# Mutations in a minibinder against a bacterial GAF domain-containing protein

Target, a bacterial GAF domain-containing protein: MDKITKYQQTANKVDLYFKDYEIDTIGKMSMIASMLINAFPEWIFCGFYRKTFEKQLEIGPYQSSIIPCGQIDFSRGVCGKSARTQKTVIVDNVMNFPGYISCDDKTVSEIVIPVVKNGELLAVLDIDGAIEGQFDKIDQKYLEIIVSYI

Starting binder: NRKVKQLYAQAMEAYNQLYSLEKQLEKLGYTEKNPAFKAWSDRAYALIDKLEDLAMAKVTDLDELESLVDEMQAAVKVGEAILAAN

Structure prediction before any mutation:
Amino acid sequence: MDKITKYQQTANKVDLYFKDYEIDTIGKMSMIASMLINAFPEWIFCGFYRKTFEKQLEIGPYQSSIIPCGQIDFSRGVCGKSARTQKTVIVDNVMNFPGYISCDDKTVSEIVIPVVKNGELLAVLDIDGAIEGQFDKIDQKYLEIIVSYI
Amino acid sequence: NRKVKQLYAQAMEAYNQLYSLEKQLEKLGYTEKNPAFKAWSDRAYALIDKLEDLAMAKVTDLDELESLVDEMQAAVKVGEAILAAN
């Protein structure tokens, strides 16, 4: 099954479930992370970092066999860049990202999507891949659609 | 090449100094309500964004990299001056 079809099926599941249930923000993040990792089991990590203080992110709902970094400052990492710019960041190889902080040894590529509601940053969705260049504009398009349901 | 790698290494050193200064100033109670801290912080984050953009694009223009290093080192000195005022 190609990547576009997986994303379309995932977006349809998200749309259906969120219409059927009154779900708060944490529940929506938890369900989205679960649905995404089920569609893309090859990903190393799929999880949310929530903005809890000015210029700081903390780990929220996630799916992975690894234990992630607990906190990420806006000044550091791909998550920090996405949080402070409020733009999706695609990193083909994390070794080319200055000051990259690794909480595991297997991550090669990363995509981070900002979760913005009513003009305010709530969180970022962080996805780590084991393959260089695993993420592209197709991932950005569909992941931005999926997080828009939050 | 060697000069490009050296300039990126210098930019990374300045980045680490800016990060350390931010943590120290925040520990002393500085927030964005302090105008000098806010101006410095805004400048530091803009320079960090430039470094990240240049590195991801694998930019090798020596003039551009030298300008970034100079600007980041100047921002380090400003942060050090704010810290020294305590």

All structures and binding outcomes were computed rather than measured, by assessing the interfaces of predicted complexes.

Design 1. Y15A, in the binder's first helix, was predicted to bind worse than the starting sequence. Tyr15 had formed hydrogen bonds to the backbone of target Ser75 and to target Arg76, whereas alanine made no consistent contact. A methyl group was presumably too short to reach this target loop, and it offered no hydrogen-bonding group. The starting binder remained the parent sequence.

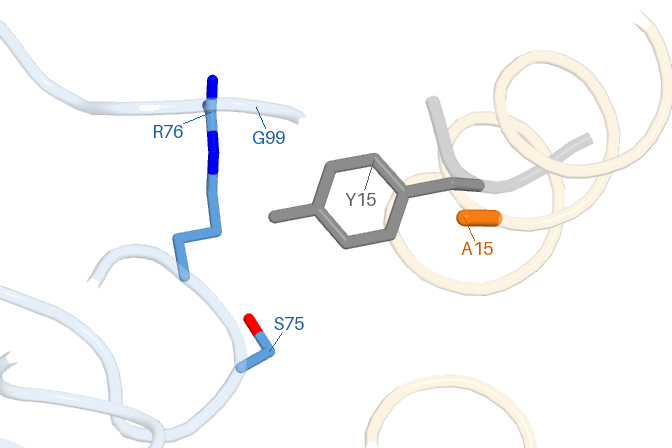
Y15A beside target Ser75, Arg76 and Gly99, with the old side chain in gray, the new one in orange and target residues in blue. Each close-up shows one of several predicted models, with close polar atoms joined by dashes; the discussion ignores those that don't recur across predictions.

Design 2. D49P, in the second helix, was expected to reduce affinity greatly. Asp49 had formed salt bridges with Lys81 and Arg84 on a target helix, and proline only grazed them. Binder Tyr15 gained contact with target Gly99 but lost its hydrogen bond to Arg76, and binder Glu52 lost contact with target Pro98. Proline lacks the amide hydrogen that a helix relies on, so a disturbed backbone may have contributed. The mutation was dropped.

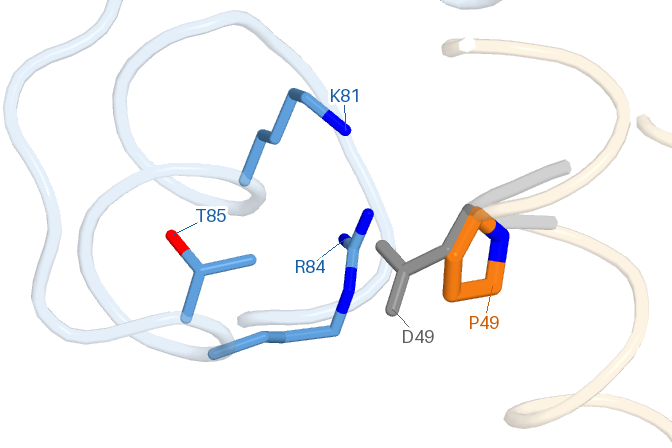
D49P with target Lys81, Arg84 and Thr85.

Design 3. With E52A in the second helix, the binder was much less likely to bind, by the model. Glu52 had rested against target Lys81, Phe97 and Pro98 while forming salt bridges with Lys81 and Arg84. Alanine kept the packing partners but had no polar interactions, and several other binder contacts shifted. Packing alone appeared insufficient here, and the missing polar end of the side chain was a likely cause. The parent sequence was retained.

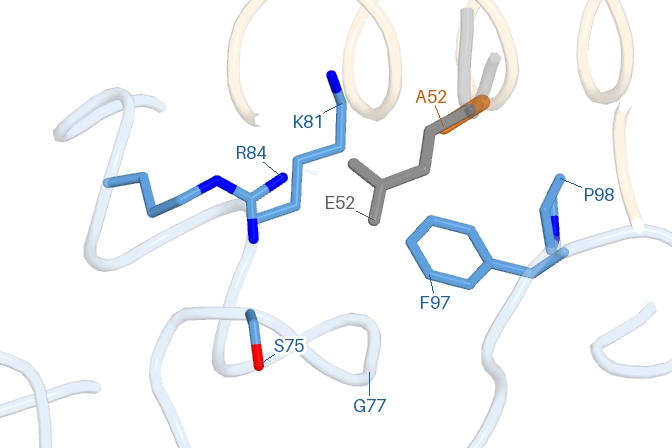
E52A among target Lys81, Arg84, Phe97 and Pro98.

Design 4. Y15H left predicted binding about the same. Histidine preserved the hydrogen bond from the first helix to the backbone of target Ser75 but made none to Arg76. Set beside Y15A, this suggested that the Arg76 bond was dispensable, provided that a polar ring still reached the backbone of the target loop. The mutation brought no clear advantage and was not carried forward.

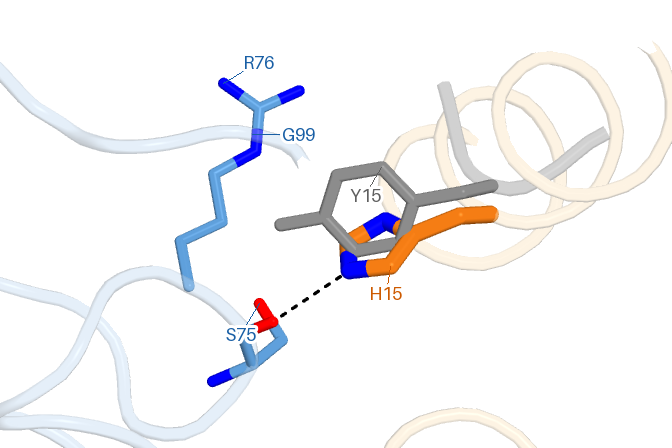
Y15H near target Ser75, Arg76 and Gly99.

Design 5. E32Q, in a binder loop, was expected to have little effect on affinity. Glu32 had formed a salt bridge with target Lys55, and the neutral glutamine lay against the neighboring Glu54 instead. Ion pairs between loops often contribute little when water competes for the charges, which may be why this one could be spared. The parent sequence kept its glutamate.

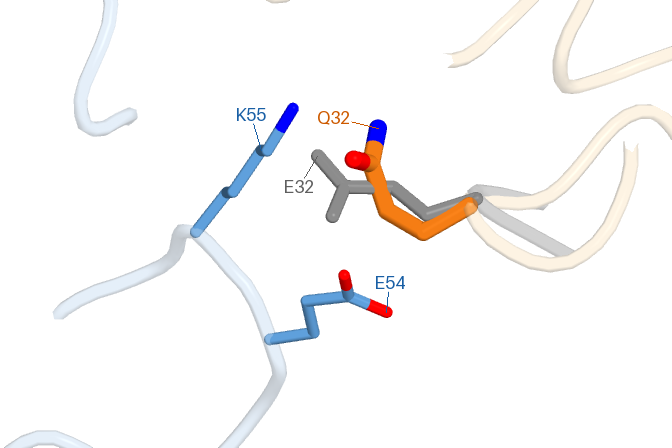
E32Q alongside target Glu54 and Lys55.

Design 6. E52Q was predicted to bind better and became the parent sequence. Like glutamate, glutamine fitted against target Lys81, Phe97 and Pro98, but it replaced the salt bridges with hydrogen bonds to Arg84 and the backbone of Pro98. An amide can donate a hydrogen bond to a backbone carbonyl, which a charged carboxylate cannot, so it may have been the better link between the target's helix and loop. Alanine had offered no such link. Elsewhere, binder Tyr15 exchanged its bond to target Arg76 for contact with Pro98 and Gly99, and binder Glu22 gained a hydrogen bond to target Ser75.

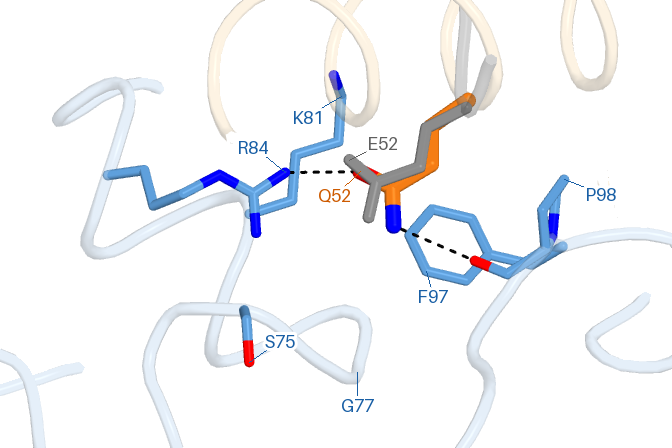
E52Q with target Lys81, Arg84, Phe97 and Pro98.

Design 7. Y45W, in the second helix, made the new parent sequence less likely to bind, by the model. Tyr45 had lain against target Lys55, Ser75 and Arg84, and tryptophan kept Lys55 and Arg84 while trading Ser75 for Phe74. Binder Tyr19 also lost its hydrogen bond to target Asp73. The larger ring may have altered how the first helix met this stretch of the target. Tyrosine was retained.

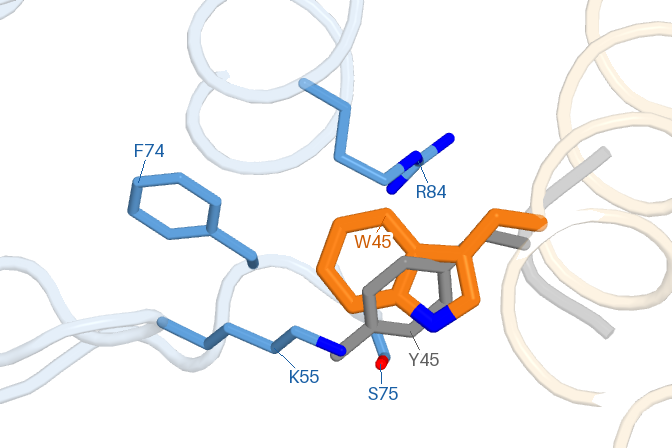
Y45W among target Lys55, Phe74, Ser75 and Arg84.

Design 8. M56D, late in the second helix, was predicted to bind far worse. Met56 had nestled against target Lys81, Val89 and Phe97, whereas aspartate made only a glancing contact with Ile90. Despite the nearby lysine, no salt bridge appeared. A short, strongly hydrated carboxylate was probably a poor match for a largely nonpolar patch, and the mutation was discarded.

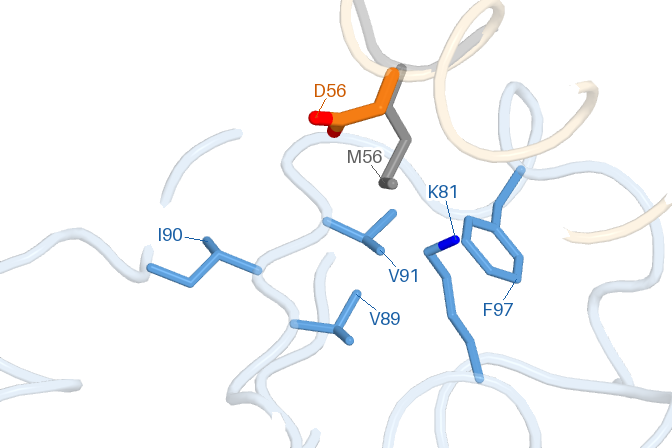
M56D near target Lys81, Val89, Ile90, Val91 and Phe97.

Design 9. I48E, in the second helix, was expected to reduce affinity and was not kept. Isoleucine and glutamate alike only skirted target Ser75 and Arg84, so the direct contacts did not explain the result. Binder Tyr15 and Tyr19 gained packing against target Arg76 and Ser75, respectively, while Tyr15 lost target Pro98 and binder Met56 lost target Val89. Isoleucine may have helped indirectly, by supporting the side chains around it.

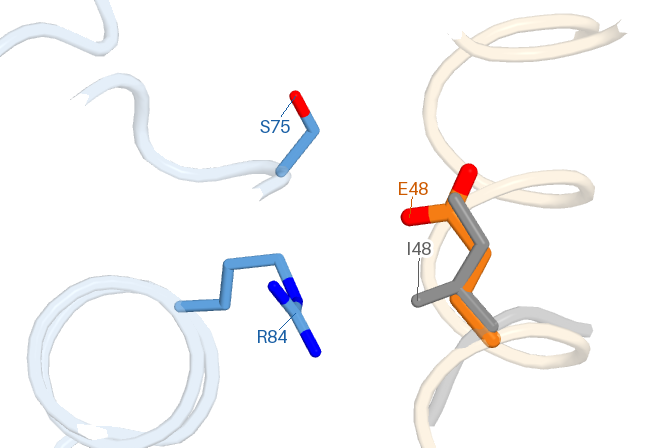
I48E with target Ser75 and Arg84.

Design 10. M56F made binding much less likely, by the model. Phenylalanine gave up the contacts of methionine with target Lys81, Val89 and Phe97 and, like aspartate, merely brushed Ile90. Hydrophobicity alone therefore seemed insufficient. The flexible, unbranched methionine could probably follow a surface that neither a rigid ring nor a short acid could fit, and it stayed in the parent sequence.

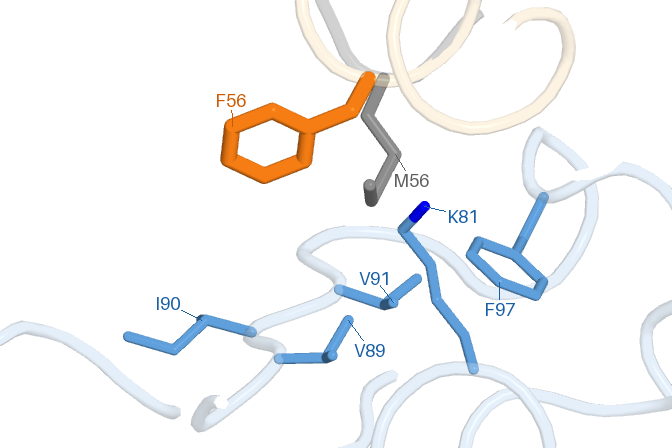
M56F beside target Lys81, Val89, Ile90, Val91 and Phe97.

Design 11. D70E, in the third helix, was predicted to bind about as well as the parent sequence. Neither aspartate nor glutamate made a lasting contact with the target. A neutral result was consistent with a mutation that preserved the charge and added only a methylene group away from the interface. It was not adopted.

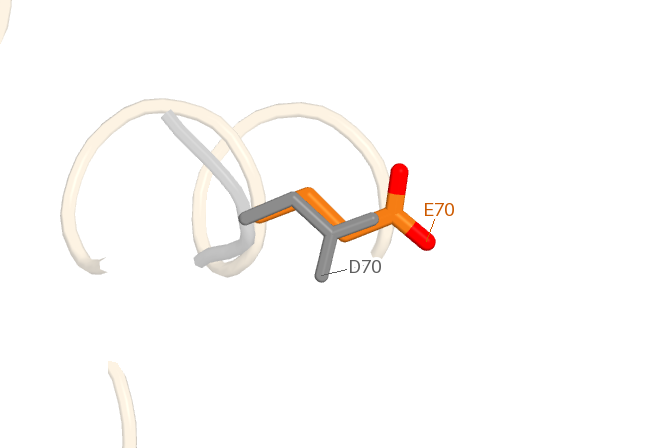
D70E, with no target residue close enough to be drawn.

Design 12. D49T was expected to enhance affinity, and it joined E52Q in the parent sequence. Asp49 had made salt bridges with target Lys81 and Arg84, along with a backbone hydrogen bond to Lys81. Threonine replaced these with a hydrogen bond to Arg84. Binder Tyr45 gained contact with target Phe74, while binder Met56 lost contact with target Lys81. A small neutral side chain may have engaged the arginine at a lower cost in shed water than a carboxylate. The result also implied that the penalty for proline had involved more than the loss of charge.

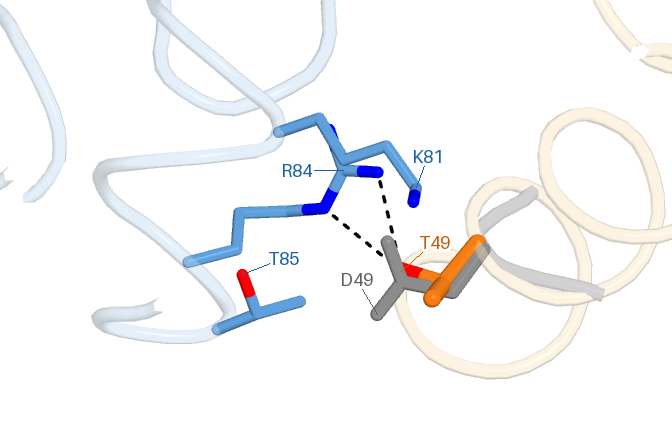
D49T next to target Lys81, Arg84 and Thr85.

Design 13. With A55G in the second helix, the binder was about as likely to bind as before, by the model. The methyl group of Ala55 had met target Pro98, whereas glycine made only faint contact with Asn96 and Pro98. Binder Met56 gained a hydrogen bond between its backbone and that of target Asn96, which binder Lys58 also reached. In exchange, binder Tyr15, Glu22 and Tyr45 lost their respective interactions with target Pro98, Ser75 and Phe74. Gains and losses may have cancelled, and alanine was kept.

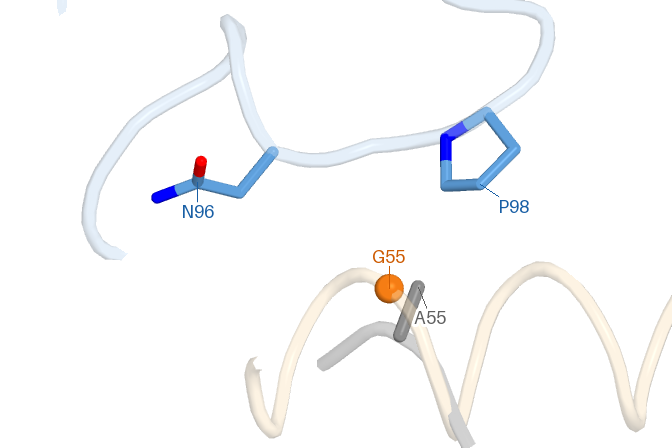
A55G with target Asn96 and Pro98.

Design 14. K23H, in the first helix, was predicted to bind worse. The salt bridge from Lys23 to target Asp73 became a hydrogen bond, and binder Glu22 lost its hydrogen bond to target Ser75. Histidine is shorter than lysine and mostly uncharged at neutral pH, so it was probably a poorer partner for this acidic strand residue. The parent sequence was unchanged.

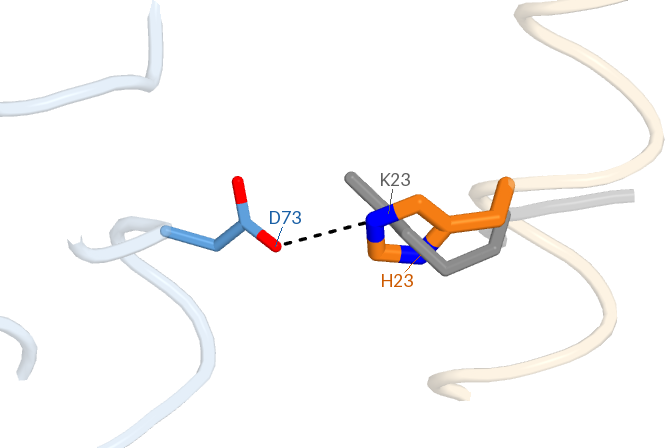
K23H opposite target Asp73.

Design 15. S41R, in the second helix, made binding more likely, by the model, and was carried forward with D49T/E52Q. Ser41 had formed a hydrogen bond to target Lys55, and arginine instead lay against that residue. Although both side chains are positive, their long hydrocarbon segments can touch while their charged ends stay apart. A broader contact of this kind may have outweighed the lost bond, though the contacts alone did not settle the reason.

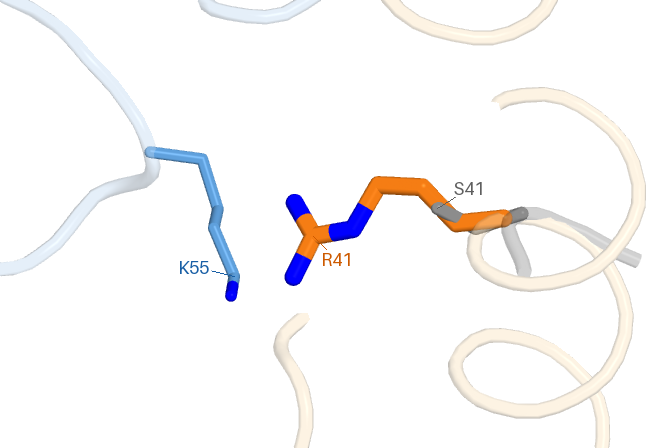
S41R beside target Lys55.

Design 16. D53E, in the second helix, was expected to leave affinity essentially unchanged. Glutamate preserved the salt bridge that Asp53 had made with target Lys81 and added packing against it, but binder Gln52 lost its own contact with that lysine. Binder Arg41 reached target Glu54, while binder Glu26 came close to the like charge of target Asp73. These shifts appeared to offset one another, and the parent sequence kept aspartate.

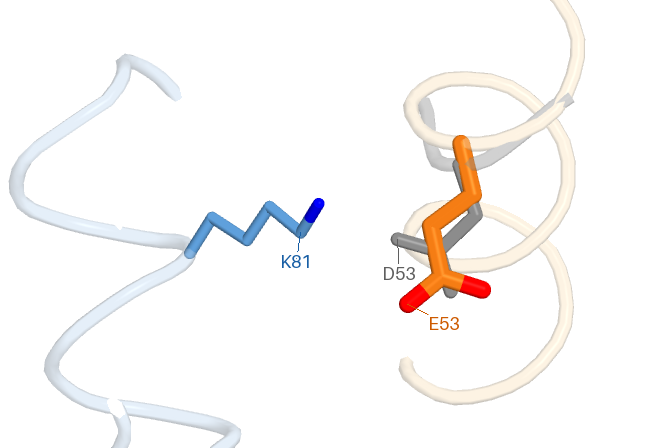
D53E with target Lys81.

Design 17. Y45V was predicted to bind far worse and was discarded. In the parent sequence, Tyr45 spanned target Phe74, Ser75 and Arg84, whereas valine scarcely reached Arg84. A renewed contact between binder Met56 and target Val89 did not compensate. Together with Y45W, this suggested a preference for a side chain of tyrosine's size and shape, with valine too short and tryptophan too bulky.

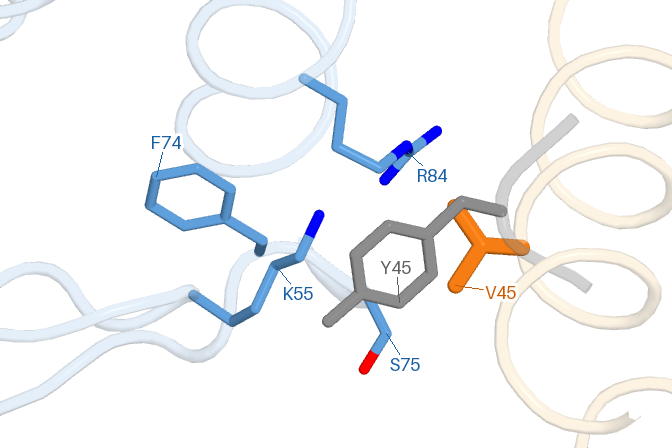
Y45V among target Lys55, Phe74, Ser75 and Arg84.

The best sequence overall was design 15, which carried S41R/D49T/E52Q. It was predicted to bind far better than the starting binder, and its interface was modelled with confidence.

Final binder: NRKVKQLYAQAMEAYNQLYSLEKQLEKLGYTEKNPAFKAWRDRAYALITKLQDLAMAKVTDLDELESLVDEMQAAVKVGEAILAAN

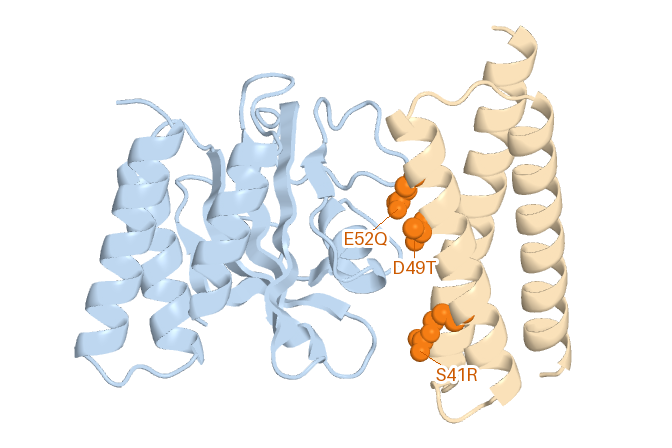
The whole final complex, with the target in pale blue, the binder in pale orange and the side chains that differ from the start as orange spheres.

Against this target, the predictions favored an interface carried mainly by binder positions 45, 49, 52 and 56 in the second helix. They favored tyrosine at 45, spread across target Phe74, Ser75 and Arg84, and flexible methionine at 56, against target Asn96 and Phe97. Although target Lys81 and Arg84 are positive, neutral hydrogen-bonding residues were preferred to the original acids at 49 and 52: threonine engaged Arg84, and glutamine linked Arg84 to the backbone of Pro98. Either acid served at binder position 53, opposite target Lys81, and arginine was preferred to serine at 41, beside target Lys55.

In the binder's first helix, the predictions favored a polar ring at 15, tyrosine or histidine, to reach the backbone of target Ser75, and lysine at 23 to pair with target Asp73. Binder positions 32, 55 and 70 tolerated the modest mutations tried. The changes most to be avoided, by the model, were valine at 45, proline at 49, alanine at 52, and aspartate or phenylalanine at 56. Smaller but clear predicted penalties came with alanine at 15, histidine at 23, tryptophan at 45 and glutamate in place of the nonpolar isoleucine at 48.